The target was a helix-turn-helix domain-containing protein from Actinomycetota.

Target sequence: MAISAEVRDCSIAKTLDVIGEKWSLLVIRELLLGTERFEEIARFTGAPRDILTRRLRTLEHHGLVERRRYSEHPPRSSYHLTDLGRTLAPIVAMLRQWGDEHLAGPAGPPLVLQHSCGAILHAEVVCTFCGEAVTAGGVSRASGNLGATAPTPLDTMTP

Starting minibinder sequence: SSARDALDEFMDVFYNAAADADYDDDDDDDDDDNERNREFYREVFLDLLRKYPEYFRELFRELR

All the structures and binding effects described here were inferred by computation, and none was observed in an experiment.

We began by evaluating Met11Trp, in the binder's first helix. This mutant was predicted to bind about as strongly as the starting design. Methionine had rested against the target's Glu39 and Arg49, and tryptophan rested against the same residues, while the binder's Asp8 also came into contact with Glu39. The larger side chain apparently found room without gaining anything useful, so methionine stayed.

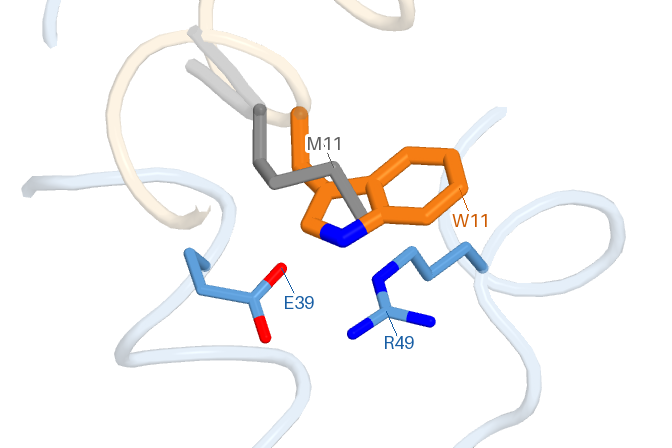
Met11Trp beside the target's Glu39 and Arg49, with the old side chain in gray, the new one in orange and target residues in blue. The close-ups each come from a single predicted structure, whose polar contacts are dashed; the description keeps to bonds found in a majority of the models.

Once Asn16Tyr was introduced, the design became a weaker binder in the prediction. Asparagine, also in the first helix, had lain against the target's Ser77 and made a hydrogen bond to its Tyr79. With tyrosine there, the binder could not be placed reliably on the target. One plausible reading was that this spot had too little room for a large ring. The starting design remained the best so far.

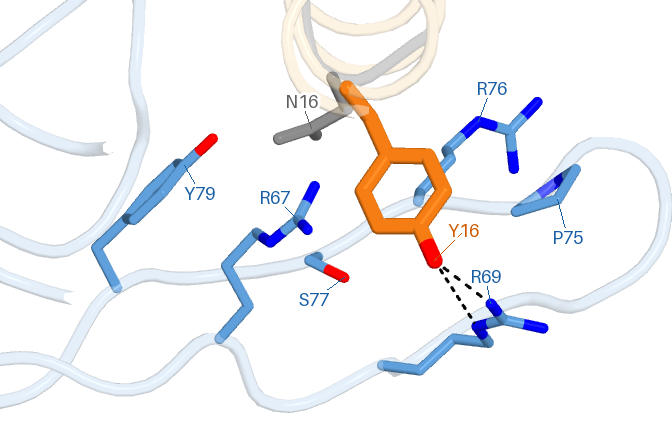
Asn16Tyr with nearby target residues, including Arg76, Ser77 and Tyr79.

The Ala19Ile + Asp20Glu + Glu54Asp mutant's engagement with the target was predicted to intensify. Alanine 19, in the first helix, had offered only a backbone hydrogen bond to the target's Arg57. Isoleucine kept that bond and nestled against the target's Phe38, Thr53, Leu56 and Tyr79, a largely nonpolar patch well suited to a branched hydrocarbon side chain. Next door, Asp20 had formed salt bridges with the target's Arg67 and Arg69, whereas the longer glutamate lay along Arg67 and paired with Arg69. Position 54, in the third helix, had no lasting contact with the target before or after. Elsewhere, the binder's Asn16 settled against Tyr79.

The new nonpolar packing was an attractive explanation, but this mutant could not divide the credit among its mutations. All three were carried forward in the new best design so far.

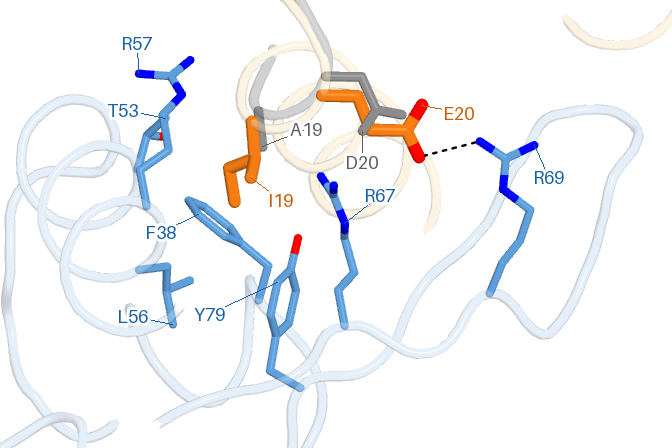
Ala19Ile + Asp20Glu with the target's Phe38, Thr53, Leu56, Arg57, Arg67, Arg69 and Tyr79.

Next we examined Tyr15Leu. Predicted binding was greatly diminished by it, relative to the best design so far. This first-helix tyrosine had packed against the target's Phe38 and Arg49, and the leucine mutant had no dependable bound structure. An aromatic ring offers a broad face to both a phenylalanine and an arginine, and leucine, although hydrophobic, probably could not supply the same shape or reach. Tyrosine was kept.

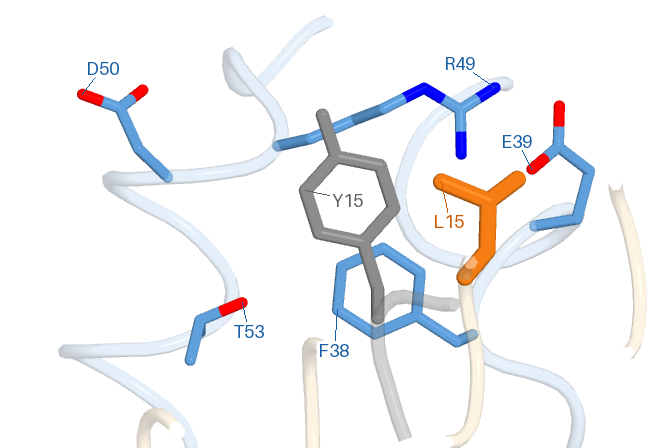
Tyr15Leu among target residues including Phe38, Arg49 and Thr53.

We then evaluated Glu9Ala, earlier in the same helix. This mutant was expected to bind about as strongly as the best design so far. Glutamate had lain against the target's Arg76 and formed a salt bridge with it, while alanine only grazed that arginine. The bridge therefore seemed to be worth little in this design, perhaps because a flexible, exposed side chain gives up water and freedom of motion to make it. The mutation was not adopted.

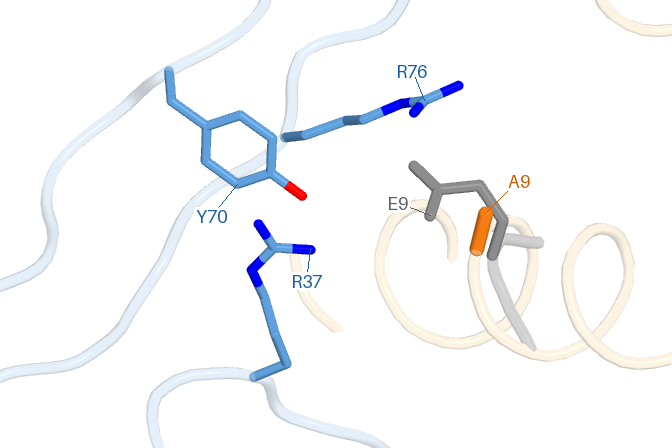
Glu9Ala near the target's Arg37, Tyr70 and Arg76.

With Asp8Glu + Asp12Thr + Asn37Arg introduced, the design was modelled as a far weaker binder. In the first helix, Asp8 had sat near the like-charged Glu39 of the target, and Asp12 had touched Glu39 and hydrogen bonded to the backbone of the target's Phe38 and Glu39. The binder's Asn37, in the second helix, had only brushed the target's Asp50. The mutant's position on the target was uncertain. Threonine may have failed to reproduce the backbone bonds, or an added arginine may have suited this arginine-rich surface poorly. The effects could not be separated, and none of the mutations was kept.

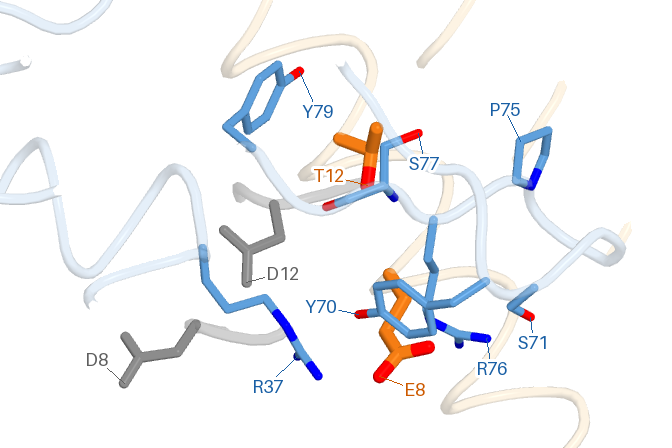
Asp8Glu + Asp12Thr, laid onto the earlier design's pose, with target residues including Arg37, Tyr70 and Arg76.

The Glu9Asp mutant's engagement with the target was predicted to intensify greatly. Aspartate kept the salt bridge to the target's Arg76 and gave up glutamate's additional packing against it, so the contacts alone did not explain the size of the gain. Since alanine had done about as well as glutamate, the geometry of the charge may have mattered more than its mere presence. A side chain shorter by one carbon might hold its carboxylate in place at a smaller cost in flexibility. This mutant became the best design so far.

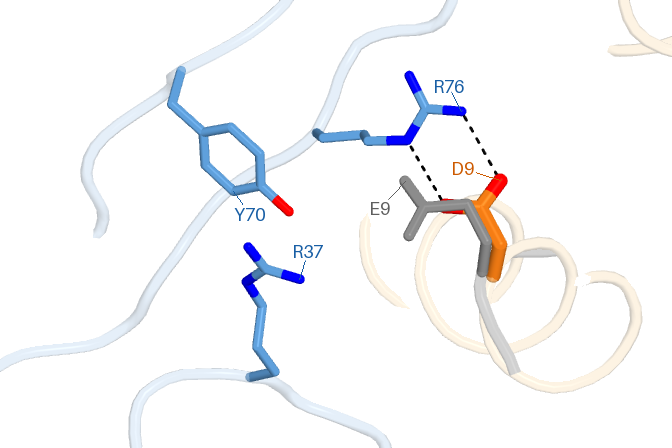
Glu9Asp near the target's Arg37, Tyr70 and Arg76.

We next examined Met11Phe + Asp22Gly + Asp33Leu. Computed binding was sharply diminished by the combination, and no trustworthy arrangement of the complex emerged. Met11 had been resting on the target's Glu39. The binder's Asp22, in a loop, and Asp33, in the second helix, had made no persistent contact with the target, although replacing them could have affected the binder's own fold or charge. The mutations were set aside with the cause unresolved.

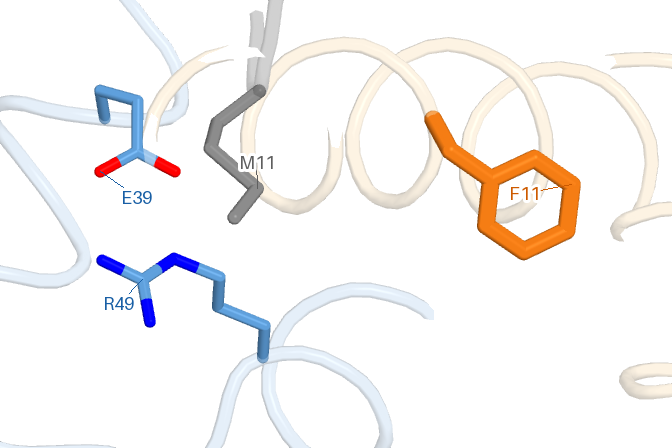
Met11Phe from the triple mutant, laid onto the earlier design's pose, beside the target's Glu39 and Arg49.

We also evaluated Met11Phe alone. This mutant was predicted to bind far more weakly than the best design so far. Methionine's contact with the target's Glu39 again gave way to a complex that could not be modelled with confidence, so phenylalanine was sufficient for a large loss. Bulk or aromaticity alone was a poor explanation, because tryptophan had been tolerated, albeit in the starting design. The contacts did not reveal why the two rings fared differently. Methionine stayed.

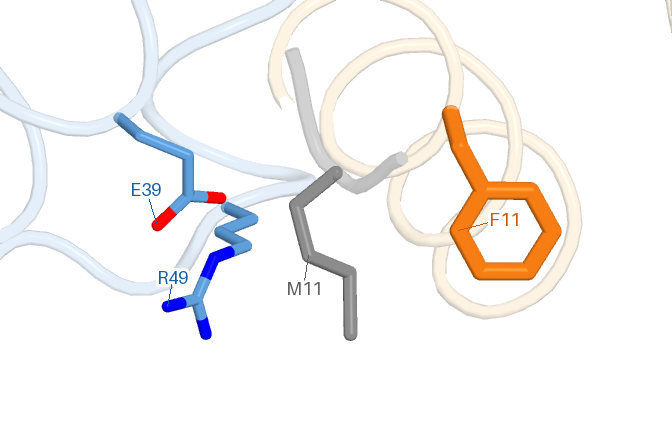
Met11Phe alone, laid onto the earlier design's pose, beside the target's Glu39 and Arg49.

Once Asn16Gly was introduced, the design became a tighter binder in the model. Asparagine had packed against the target's Ser77 and Tyr79, with hydrogen bonds to the backbone of the former and to the latter. Glycine gave these up and made only glancing contact with Tyr79. Other contacts shifted, however. The binder's Asp12 traded its packing on the target's Glu39 for packing and a salt bridge with the target's Arg37, and the binder's Asp8 came to rest against Glu39.

Glycine usually costs a helix some stability, but here removing the side chain may have let the helix seat itself better. That reading also fitted the earlier loss with bulky tyrosine. Gly16 was carried forward in the best design so far.

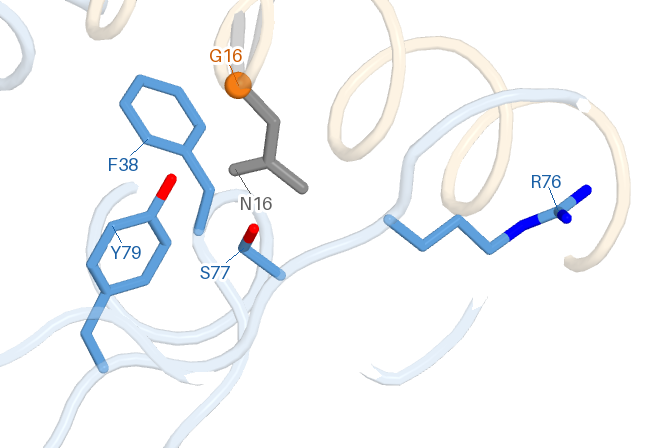
Asn16Gly with the target's Phe38, Arg76, Ser77 and Tyr79.

The Tyr55Phe mutant's engagement with the target was predicted to fade markedly. This third-helix tyrosine had packed against Pro74 in a target loop, and without its hydroxyl the binder had no well-defined placement. Aromatic rings generally pair well with proline, and phenylalanine retained the ring, so the known contact did not account for the loss. The hydroxyl may have helped orient the side chain or support the binder's fold. Tyrosine was retained.

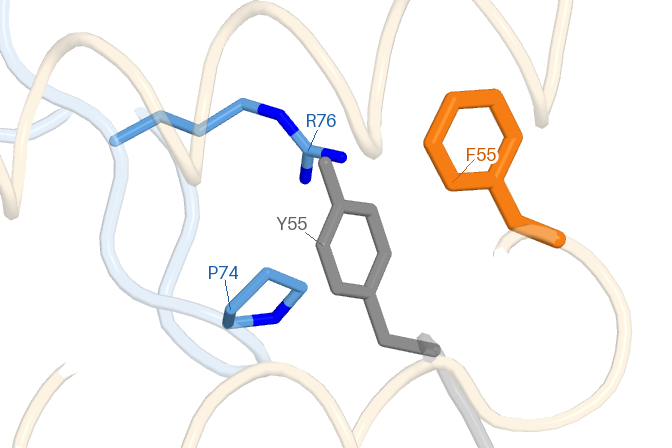
Tyr55Phe, laid onto the earlier design's pose, near the target's Pro74 and Arg76.

Then we examined Asp9Glu + Ile19Ala + Glu20Asp. Expected binding was greatly diminished by these mutations, which restored three starting residues. In the best design so far, Asp9 had paired with the target's Arg76, Ile19 had covered the patch around its Phe38, and Glu20 had bridged both its Arg67 and Arg69. The mutant could not be positioned with any certainty. Its charges were unchanged, which suggested that side-chain length and packing mattered, though no single reversal could be blamed. None was kept.

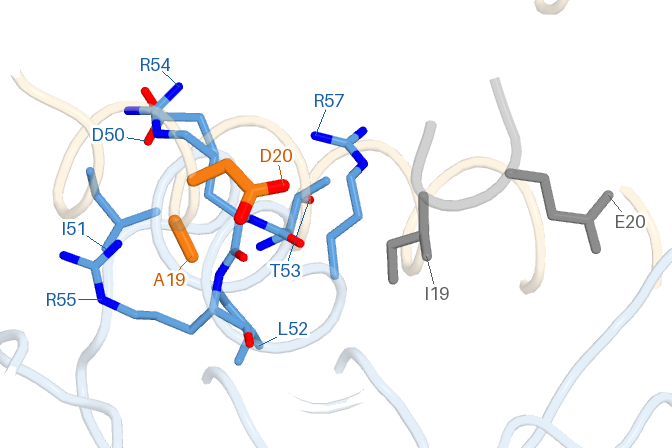
Ile19Ala + Glu20Asp, laid onto the earlier design's pose, with target residues including Asp50, Thr53, Arg54 and Arg57.

We evaluated Asp9Glu + Tyr15Lys + Glu20Ile next. This mutant was computed to bind far more weakly than the best design so far, and its bound structure was unreliable. The mutations lengthened the acid that had paired with the target's Arg76, put a positive charge where a ring had met its Phe38 and Arg49, and removed the acid serving its Arg67 and Arg69. Any of these could have hurt, and the binder kept its previous residues.

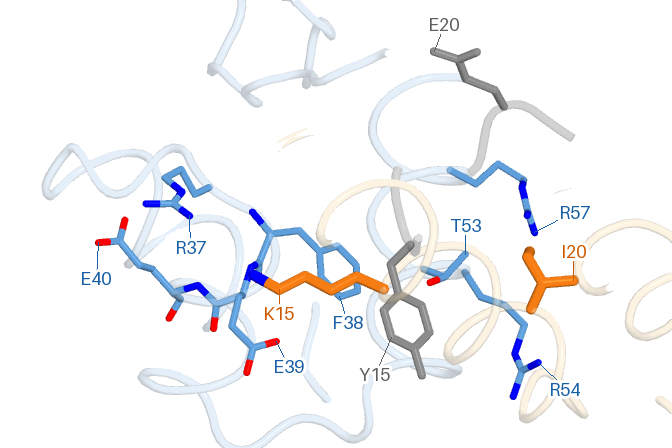
Tyr15Lys + Glu20Ile, laid onto the earlier design's pose, with target residues including Phe38, Glu39, Thr53 and Arg57.

When Asp9Ala was introduced, the design became a much weaker binder by prediction. The salt bridge to the target's Arg76 was reduced to a faint touch. The binder's Asp12 also lost its bridge to the target's Arg37, gaining a hydrogen bond to the target's Tyr70. Alanine had been harmless as a replacement for glutamate in an earlier design, but it was costly as a replacement for aspartate. That contrast supported the idea that the shorter acid made an especially useful pairing, and Asp9 stayed.

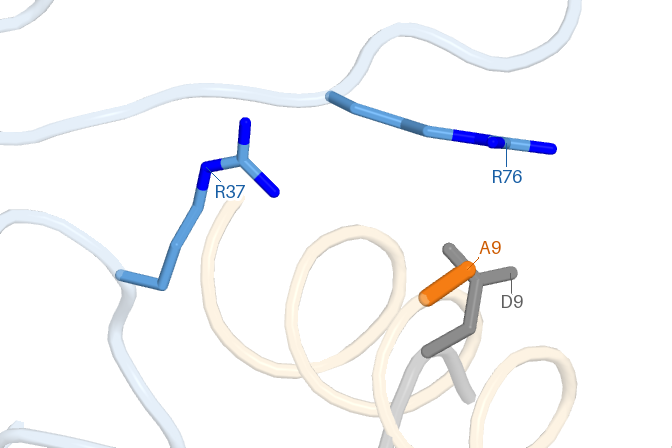
Asp9Ala with the target's Arg37 and Arg76.

The Ile19Ala mutant's engagement with the target was expected to fade steeply. Isoleucine had packed against the target's Phe38, Thr53, Leu56 and Tyr79, with a backbone hydrogen bond to its Arg57. Alanine merely skimmed Thr53, Arg57, Arg67 and Tyr79, and the binder's neighboring Glu20 lost its salt bridge to Arg67. This mutant isolated the value of Ile19, which appeared both to fill a nonpolar patch and to steady the charge pairing beside it. Isoleucine was kept.

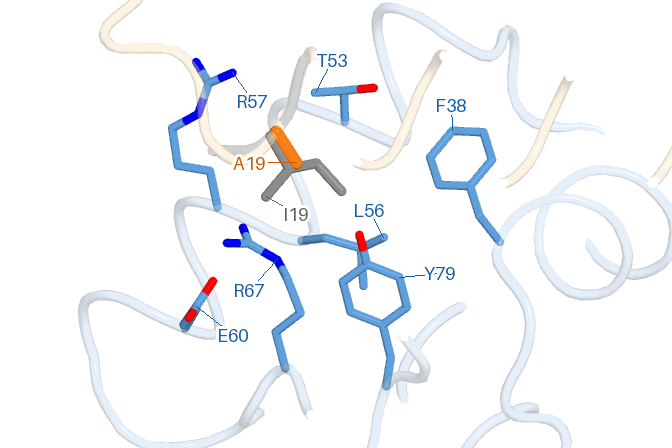
Ile19Ala with target residues including Phe38, Thr53, Leu56, Arg57, Arg67 and Tyr79.

We examined Tyr52Phe, in a loop of the binder. Modelled binding was strongly diminished by it. Tyrosine had lain across the target's His73, Pro74 and Pro75, whereas the phenylalanine mutant yielded no convincing complex. As at position 55, the ring alone was not enough. No hydrogen bond from this hydroxyl to the target had been identified, so the contacts left its role unexplained. Tyr52 remained.

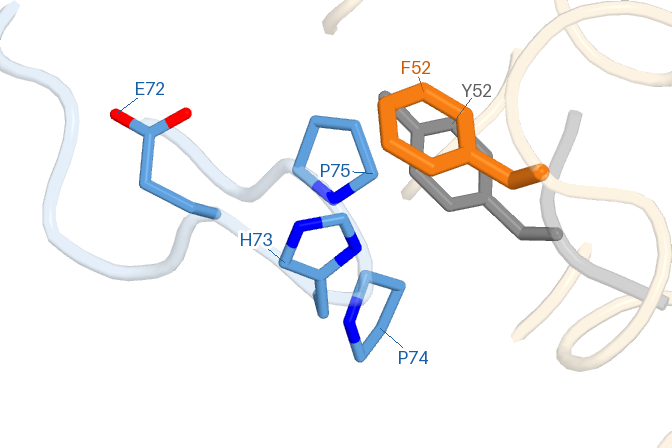
Tyr52Phe beside the target's Glu72, His73, Pro74 and Pro75.

We evaluated Asp8Lys + Glu20Gly + Tyr55Gln. This mutant was predicted to bind far more weakly than the best design so far, with no clear placement on the target. The binder's Asp8 had sat against the like-charged Glu39 but had also formed a salt bridge with the target's Arg43, so lysine may have exchanged one repulsion for another. Glycine removed the acid that had paired with the target's Arg67 and Arg69, and glutamine removed the ring from its Pro74. The individual costs were unknown, and none of the mutations was carried forward.

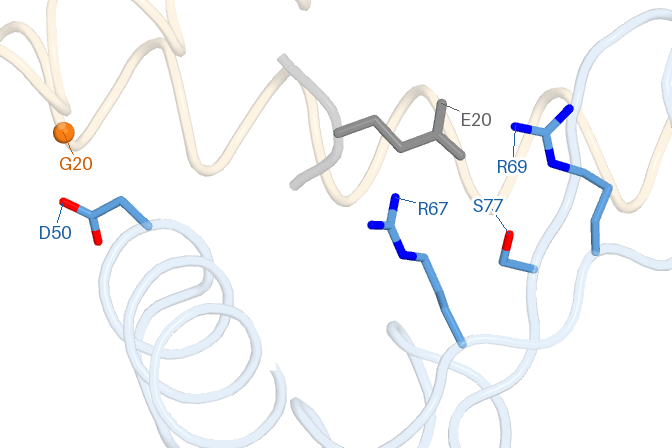
Glu20Gly, laid onto the earlier design's pose, with the target's Asp50, Arg67, Arg69 and Ser77.

Once Asp9Tyr was introduced, the design became a far weaker binder in the calculation. Tyrosine replaced the salt bridge to the target's Arg76 with packing against it and a hydrogen bond to the target's Ser71. The binder's Asp12 left the target's Arg37 and paired with Arg76, while the binder's Asn37 gained a hydrogen bond to the target's Arg54. These new contacts apparently did not compensate for losing an arrangement in which each of the two arginines had its own aspartate. Asp9 was retained.

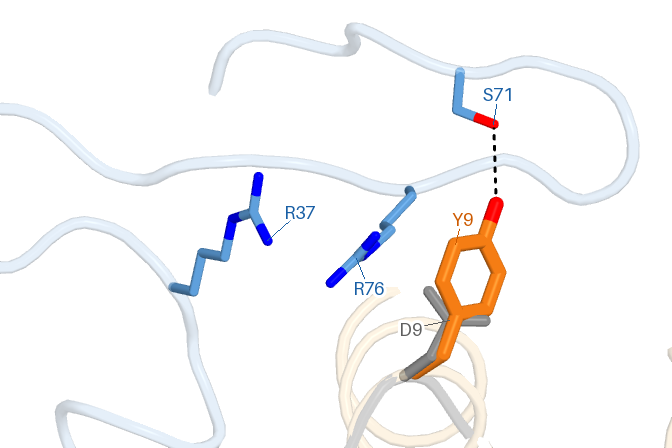
Asp9Tyr with the target's Arg37, Ser71 and Arg76.

The best design overall carried Glu9Asp + Asn16Gly + Ala19Ile + Asp20Glu + Glu54Asp. It was predicted to bind far more strongly than the starting design, and its interface was modelled with confidence.

Final sequence: SSARDALDDFMDVFYGAAIEADYDDDDDDDDDDNERNREFYREVFLDLLRKYPDYFRELFRELR

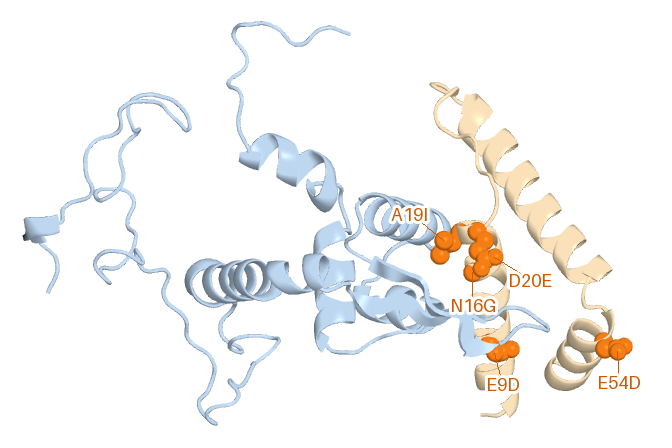
The whole final complex, with the target in pale blue, the binder in pale orange and the side chains that differ from the start as orange spheres.

The predictions favored a binder whose first helix combined close packing with well-placed acids. Ile19 covered the target's Phe38, Thr53, Leu56 and Tyr79, Tyr15 offered an aromatic face to its Phe38 and Arg49, and Met11 rested on its Glu39. Position 16 did best as glycine. Among the acids, the clearest preference was for a short aspartate at position 9, facing the target's Arg76. Asp8 paired with the target's Arg43, Asp12 with its Arg37 and nearby backbone, and Glu20 with its Arg67 and Arg69, although none of these three was tested alone. Beyond that helix, the predictions favored tyrosines at positions 52 and 55, against the target's loop around Pro74.

They argued against shrinking Ile19, replacing Tyr15 with leucine, putting phenylalanine at position 11 or a large ring at position 16, giving up Asp9, and removing the hydroxyl from Tyr52 or Tyr55. On this target, predicted binding seemed to depend more on the precise fit of each side chain than on adding contacts.